The target was a nucleotidyltransferase domain-containing protein from Methanomicrobiales.

Target sequence: MKEPDSLKSISVLTPSVLQVIIRRIVAATNPDKIILFGSYATGKPDKDSDLDLLVIMHSSEPRHRRAPIINRALAGLLIPKDILVYTPEEIEEWKDVPLAFITQVMKTGVVVYDKKQKVSEPGPV

Starting nanobody binder, numbered sequentially along the chain: QVQLVESGGGLVQAGGSLRLSCAASGSIGIIIAMGWYRQAPGKERELVAAISFKGITNYADSVKGRFTISRDNAKNTVYLQMNSLKPEDTAVYYCNFITLELDGDYYGLLIYWGKGTPVTVSS

The predicted pose of the binder on its target:
Amino acid sequence: MKEPDSLKSISVLTPSVLQVIIRRIVAATNPDKIILFGSYATGKPDKDSDLDLLVIMHSSEPRHRRAPIINRALAGLLIPKDILVYTPEEIEEWKDVPLAFITQVMKTGVVVYDKKQKVSEPGPV
Amino acid sequence: QVQLVESGGGLVQAGGSLRLSCAASGSIGIIIAMGWYRQAPGKERELVAAISFKGITNYADSVKGRFTISRDNAKNTVYLQMNSLKPEDTAVYYCNFITLELDGDYYGLLIYWGKGTPVTVSS
């Protein structure tokens, strides 16, 4: 008996697609880090899940104006995605506020790109 | 080639307990999350429990207080302890692993699924 088709549809994100996304963001913005968060990072994805990424980069723009460069770089990729852009200073500002959305993203997320070093720092169990 | 191998399913009386195990065989990348899903006949698959690489757990409301997810990182294994089982827990249970796999200079993300282990809870 073949595996259920519904299980295959849950695996909508392939290694190639994430790699392309990361490469394009890096080329467009030269970020300090890219962090995967949300359902993929917490083990709960379904077929309708967005790929949630936090890009940490320096910018003099207000937060709402940072995404267009990235959205343009990702044009043509149809996978559902949600891209947030924060500066390192903004991350530091909220680090001691446990209920802040960005602080929860940093606690639950997985580093998938780090300009300064190899990525993926698995936590303890 | 990575394969996920589930074990521990079976037939149990209501109120009983089962412990499911799921181990990865082969060369697997960095595991960032593991989980258990279930699918009852005629229903859609639903999340039962998940555990992140940082140890953060999530449970479906229907199993909170009765089921416990845990992991053994050294063995690339995830467990589901199921206590106080009810007939509505009857389903095929599937594990999954979410991994980072290095492909050239960048990580990609891959999801592995087990083939499923049946659990039947009789009244």

All structures and effects described here were predicted by modelling, and none was measured experimentally.

When tyrosine 107 to serine was introduced into the starting binder, predicted binding declined. This CDR3 tyrosine had lain against target Val119 and Ser120 and hydrogen-bonded to the Val119 backbone. Serine probably lacked the reach to do the same, and no reliable complex was obtained.

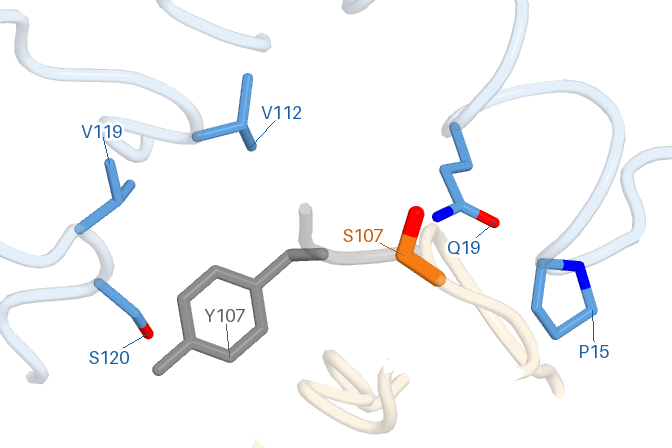
Tyrosine 107 to serine, overlaid on the earlier pose near target Val119 and Ser120, with the old side chain gray, the new one orange and target residues blue. Here and below, any dashes link polar atoms that lie close in one sampled model; the description keeps to bonds found in a majority of the models.

With leucine 109 to methionine and isoleucine 111 to phenylalanine, predicted binding went down. Both original CDR3 residues had touched target Tyr40, and Leu109 also met Leu13 and Leu18. The replacements were still hydrophobic, so shape may have mattered, but the binder's placement was uncertain.

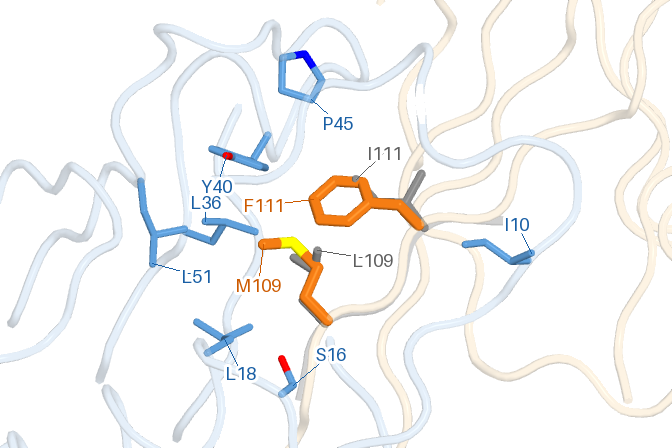
Leucine 109 to methionine and isoleucine 111 to phenylalanine, with target Leu18 and Tyr40.

When isoleucine 30 to tyrosine, phenylalanine 53 to leucine and lysine 54 to histidine were introduced together, predicted binding was improved. In CDR1, Tyr30 kept the contact with target Pro122 and added Gly123. In CDR2, Leu53 retained target Val110 and exchanged Gly123 for Pro124. His54 preserved the hydrogen bond to the target's Lys107 backbone, added one to the Gly109 backbone and rested against Thr108 and Pro124. Its ring, both flat and polar, seemed suited to this mix of exposed backbone and proline. All three substitutions were carried forward as the current lead.

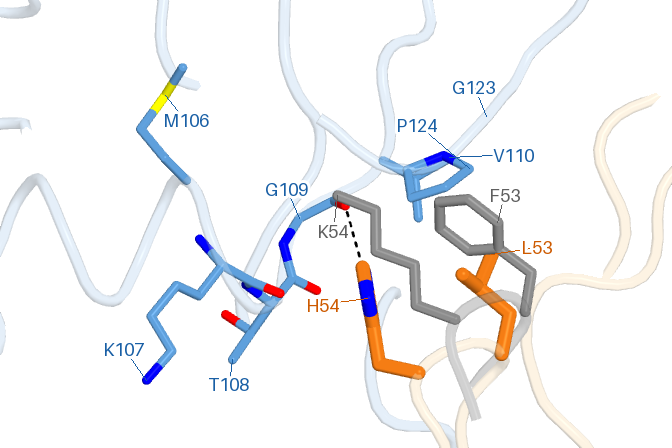
Lysine 54 to histidine and phenylalanine 53 to leucine, with target Lys107, Gly109, Val110 and Pro124.

On adding tyrosine 30 to leucine and tyrosine 107 to arginine to the current lead, modelled binding declined sharply. Both rings had contacted target Pro122, and Tyr107 had hydrogen-bonded to the Ser120 backbone. Aromatic rings often stack well on proline, so their removal was a plausible cause, although the model gave no dependable arrangement.

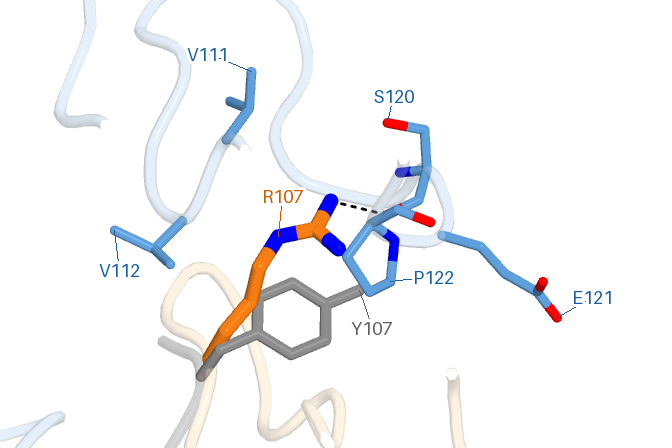
Tyrosine 107 to arginine, with target Ser120, Glu121 and Pro122.

With tyrosine 30 to isoleucine alone, predicted binding stayed about level. Isoleucine made no consistent contact in place of those with target Pro122 and Gly123. Binder Leu53 also lost target Val110, while binder Tyr106 gained a backbone hydrogen bond to Gln19. The earlier gain therefore seemed to owe more to the CDR2 substitutions. The current lead kept Tyr30.

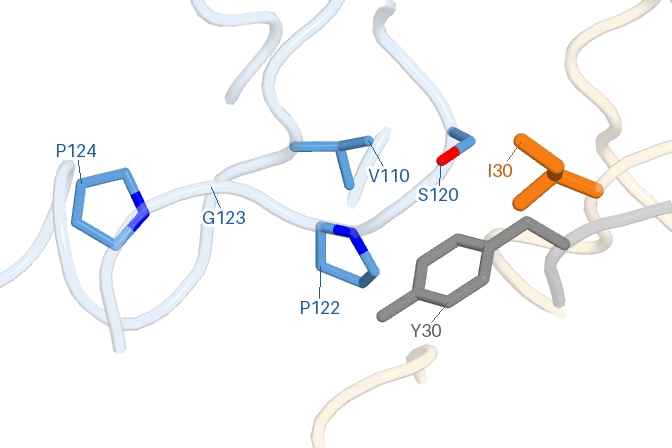
Tyrosine 30 to isoleucine, with target Pro122 and Gly123.

When histidine 54 to tryptophan, isoleucine 98 to valine and leucine 102 to valine were introduced, predicted binding was greatly weakened. Tryptophan may have disrupted the hydrogen bonds of His54, and valine shortened a CDR3 side chain that had met target Tyr40, Gly43 and Pro45. Leu102 had only grazed target Val119. The complex was too uncertain to separate these effects.

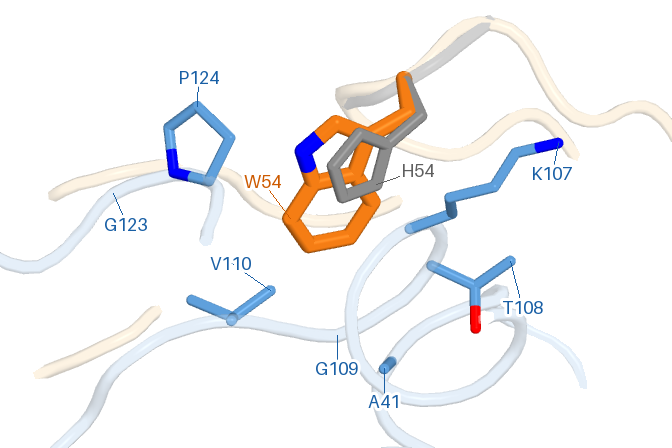
Histidine 54 to tryptophan, overlaid on the earlier pose near target Lys107, Gly109 and Pro124.

After leucine 53 to arginine and isoleucine 98 to alanine, computed binding fell steeply. Arginine put a charge where leucine had met the nonpolar target residues Val110 and Pro124, and alanine removed most of the side chain facing Tyr40 and Pro45. Either could have explained the absence of a well-defined complex.

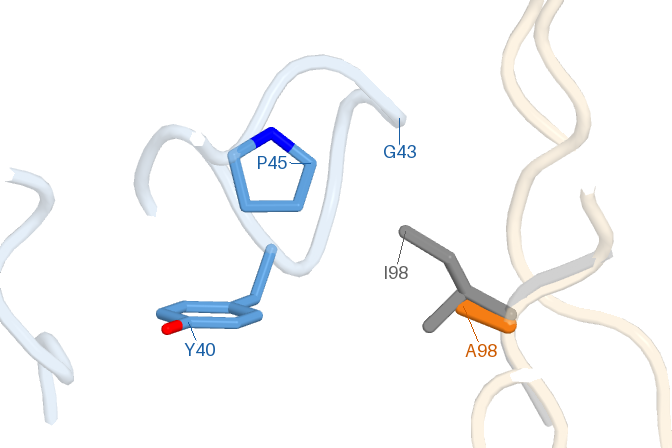
Isoleucine 98 to alanine, overlaid on the earlier pose near target Tyr40, Gly43 and Pro45.

With aspartate 103 to leucine, predicted binding went up. This CDR3 position kept its contact and backbone hydrogen bond with target Gln19 and now also covered Pro15 and Ser16. Binder Leu109 gained a main-chain hydrogen bond with Pro15. A nonpolar side chain apparently suited this end of the target helix better than a carboxylate, which is costly to strip of water. This design became the current lead.

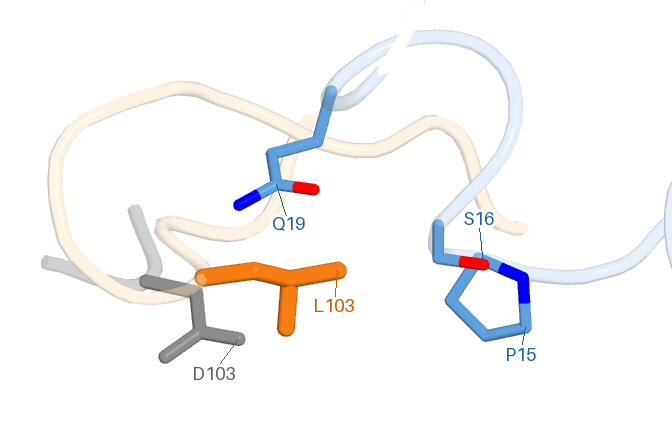
Aspartate 103 to leucine, with target Pro15, Ser16 and Gln19.

When tyrosine 30 to serine and leucine 103 to aspartate were introduced, predicted binding was much weakened. Ser30 touched target Pro122 but not Gly123. Asp103 retained only a contact with target Gln19, and the hydrogen bond between binder Leu109 and target Pro15 disappeared. The drop exceeded the gain from Leu103, suggesting that serine also contributed.

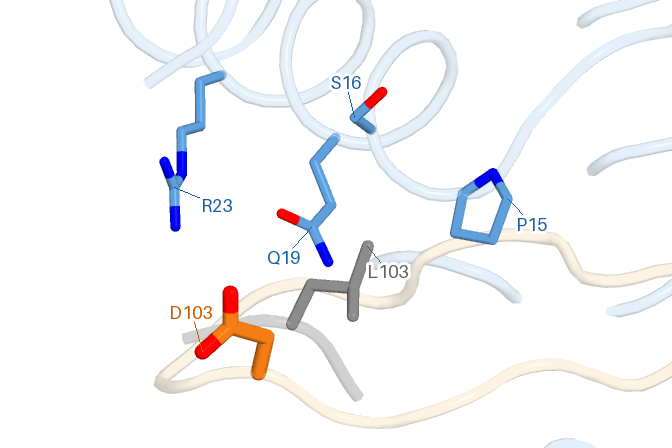
Leucine 103 to aspartate, with target Pro15, Ser16 and Gln19.

On introducing alanine 33 to arginine, modelled binding declined markedly. This CDR1 alanine had lightly brushed the target stretch from Tyr40 to Gly43. There was probably no room for a long, charged side chain, and the binder could not be placed reliably.

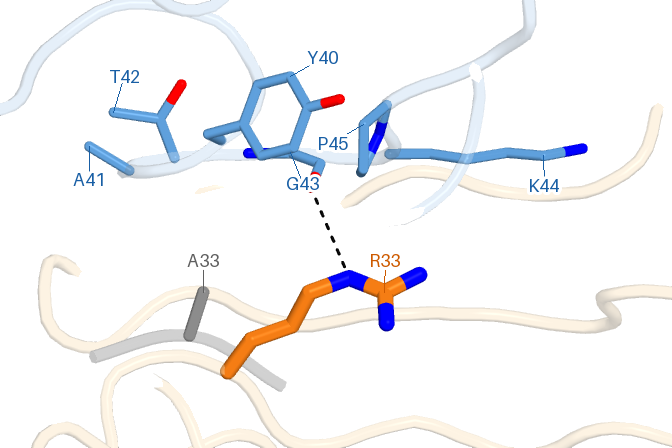
Alanine 33 to arginine, with target Tyr40 through Pro45.

With serine 52 to glycine, leucine 53 to tryptophan and tyrosine 107 to glycine, predicted binding went far down. Ser52 had been marginally in contact with target Ala41 and Thr42. Tryptophan added bulk beside target Val110 and Pro124, while Gly107 removed the ring against Ser120 and Pro122. The glycines may also have loosened their loops, but no trustworthy structure emerged.

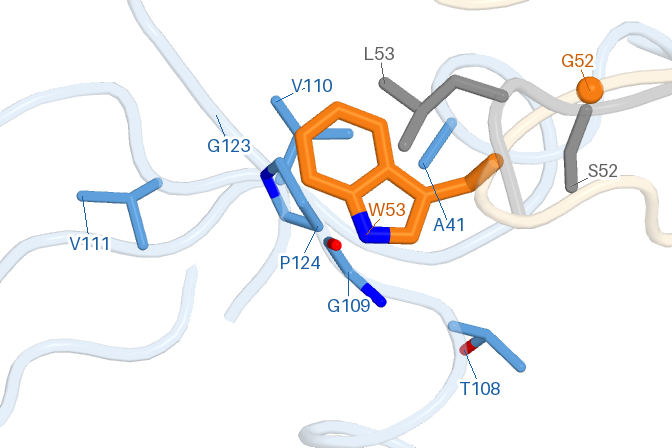
Leucine 53 to tryptophan and serine 52 to glycine, overlaid on the earlier pose near target Ala41, Val110 and Pro124.

When alanine 33 to valine, histidine 54 to lysine and tyrosine 106 to glycine were introduced, predicted binding was severely weakened and the binding mode became uncertain. Tyr106 in CDR3 had spanned target Gln19, Ile22, Arg23 and Tyr113, a surface that glycine could not cover. Crowding at position 33 and loss of the His54 ring were also possible causes.

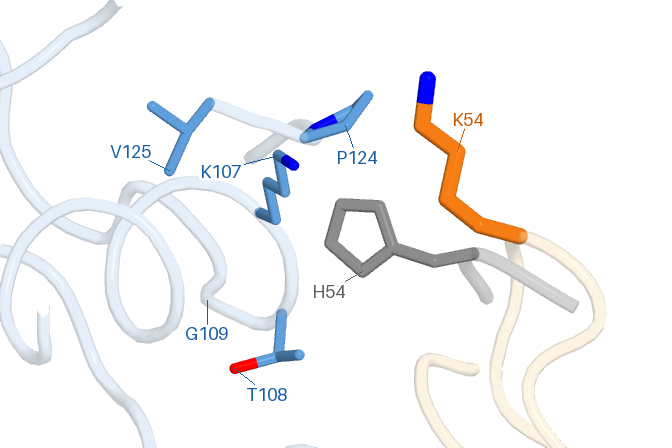
Histidine 54 to lysine, overlaid on the earlier pose near target Lys107, Gly109 and Pro124.

After isoleucine 56 to tyrosine, tyrosine 106 to histidine and leucine 110 to threonine, computed binding declined substantially. The binder took up a different orientation. Position 56 in CDR2 moved from target Thr108 to Val111 through Asp114, Gln117 and Val119. His106 left the site around target Gln19 and only skimmed Lys47, while Thr110 traded Pro15 for a faint contact with Pro45. The broad contacts of Tyr56 evidently did not offset the lost interface.

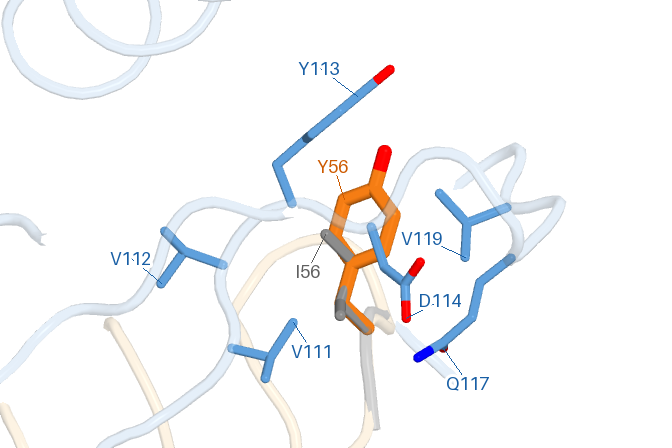
Isoleucine 56 to tyrosine, with the earlier binder overlaid on the new pose near target Val111, Tyr113 and Val119.

With tyrosine 30 to arginine and histidine 54 to lysine, predicted binding dropped sharply, leaving no credible complex. Flexible, positively charged chains replaced the rings that had met target Pro122 and Pro124. The starting binder had accommodated Lys54, so lysine alone may not have accounted for the whole loss.

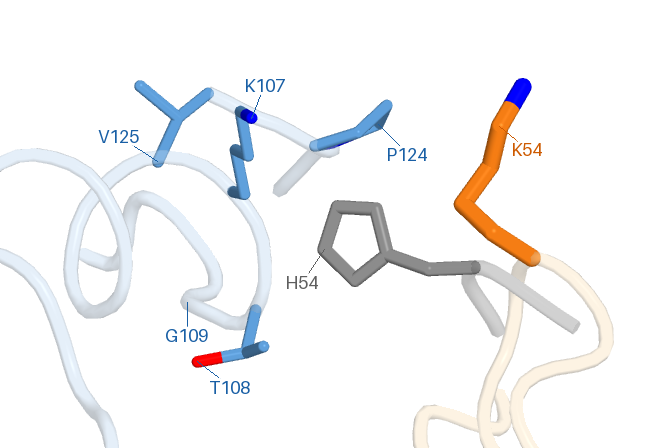
Histidine 54 to lysine, overlaid on the earlier pose near target Lys107, Thr108 and Pro124.

When tyrosine 30 to isoleucine was introduced again, now alongside Leu103, predicted binding was greatly weakened. The ring against target Pro122 and Gly123 was lost, and the binder's position became uncertain. The contacts did not explain why this substitution had been tolerated before, so the importance of Tyr30 appeared to depend on context.

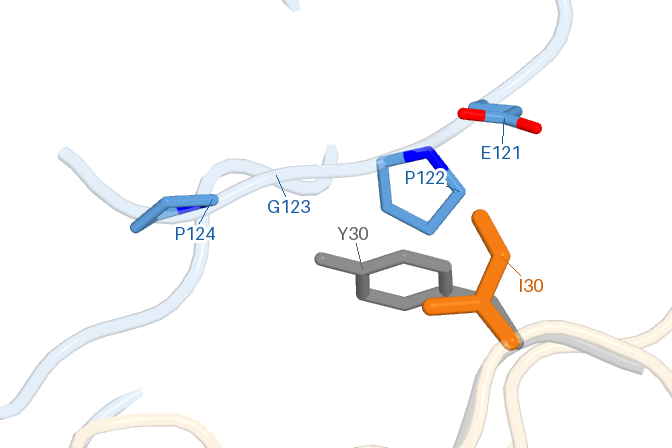
Tyrosine 30 to isoleucine, overlaid on the earlier pose near target Pro122 and Gly123.

On introducing leucine 102 to tyrosine and tyrosine 112 to leucine, modelled binding improved. Neither CDR3 position touched the target consistently before or after. Elsewhere, binder Asp105 gained a hydrogen bond to target Gln19 and framework Arg45 met target Leu7, while binder Leu110 lost Pro15. The benefit was probably indirect, perhaps through loop shape, and could not be assigned to either substitution. Both entered the current lead.

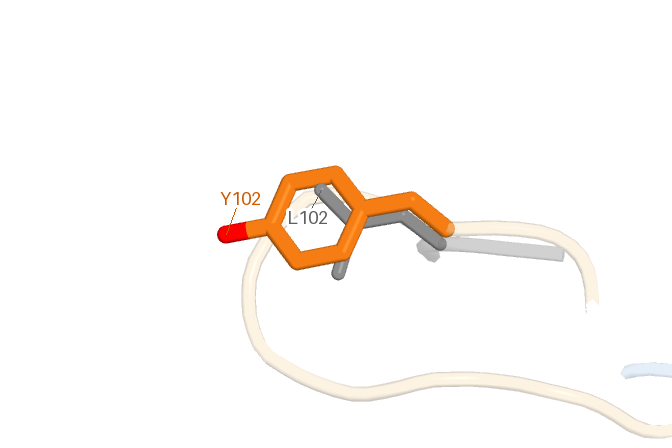
Leucine 102 to tyrosine, with no target residue close enough to be drawn.

With isoleucine 32 to phenylalanine, asparagine 58 to tyrosine and leucine 109 to valine, predicted binding went down steeply. Larger rings replaced the CDR1 residue against target Val110 and the CDR2 residue hydrogen-bonded to Lys44. Valine shortened the side chain reaching target Leu18 and Tyr40. Any of these could have spoiled the fit, and no reliable structure distinguished them.

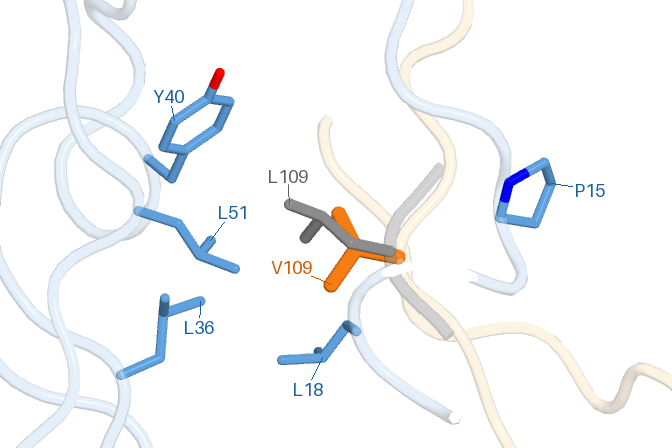
Leucine 109 to valine, overlaid on the earlier pose near target Pro15, Leu18 and Tyr40.

The best design overall carried Tyr30, Leu53, His54, Tyr102, Leu103 and Leu112. It had a confidently modelled interface and was predicted to bind far better than the starting nanobody.

Final sequence: QVQLVESGGGLVQAGGSLRLSCAASGSIGYIIAMGWYRQAPGKERELVAAISLHGITNYADSVKGRFTISRDNAKNTVYLQMNSLKPEDTAVYYCNFITLEYLGDYYGLLILWGKGTPVTVSS

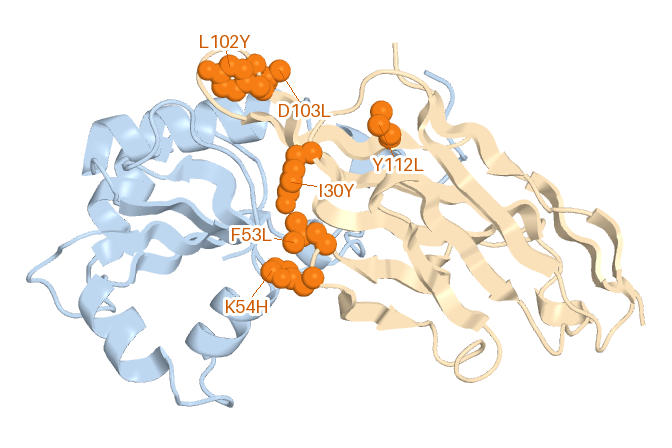
The whole final complex, with the target pale blue, the binder pale orange and side chains differing from the start as orange spheres.

Overall, the predictions favored a binder that covered three target regions. On the helix around Gln19, they favored nonpolar Leu103 against Pro15 and Ser16 and aromatic Tyr106 across Ile22 and Arg23, with binder Asp105 forming a salt bridge to Arg23. Near the target's C-terminus, they favored tyrosines at 30 and 107 against Pro122, aliphatic Ile32 and Leu53 against Val110, and His54 bonded to the Lys107 and Gly109 backbone. Around target Tyr40 to Pro45, they favored hydrophobic Ile98, Leu109 and Ile111, a small residue at 33 and polar Asn58 beside Lys44.

The clearest single substitutions to avoid were aspartate at 103, arginine at 33, serine at 107 and, once Leu103 was present, isoleucine at 30. Combined substitutions also argued, less specifically, against shrinking 98, 106 or 109 and against placing positive charge or tryptophan at 53 or 54.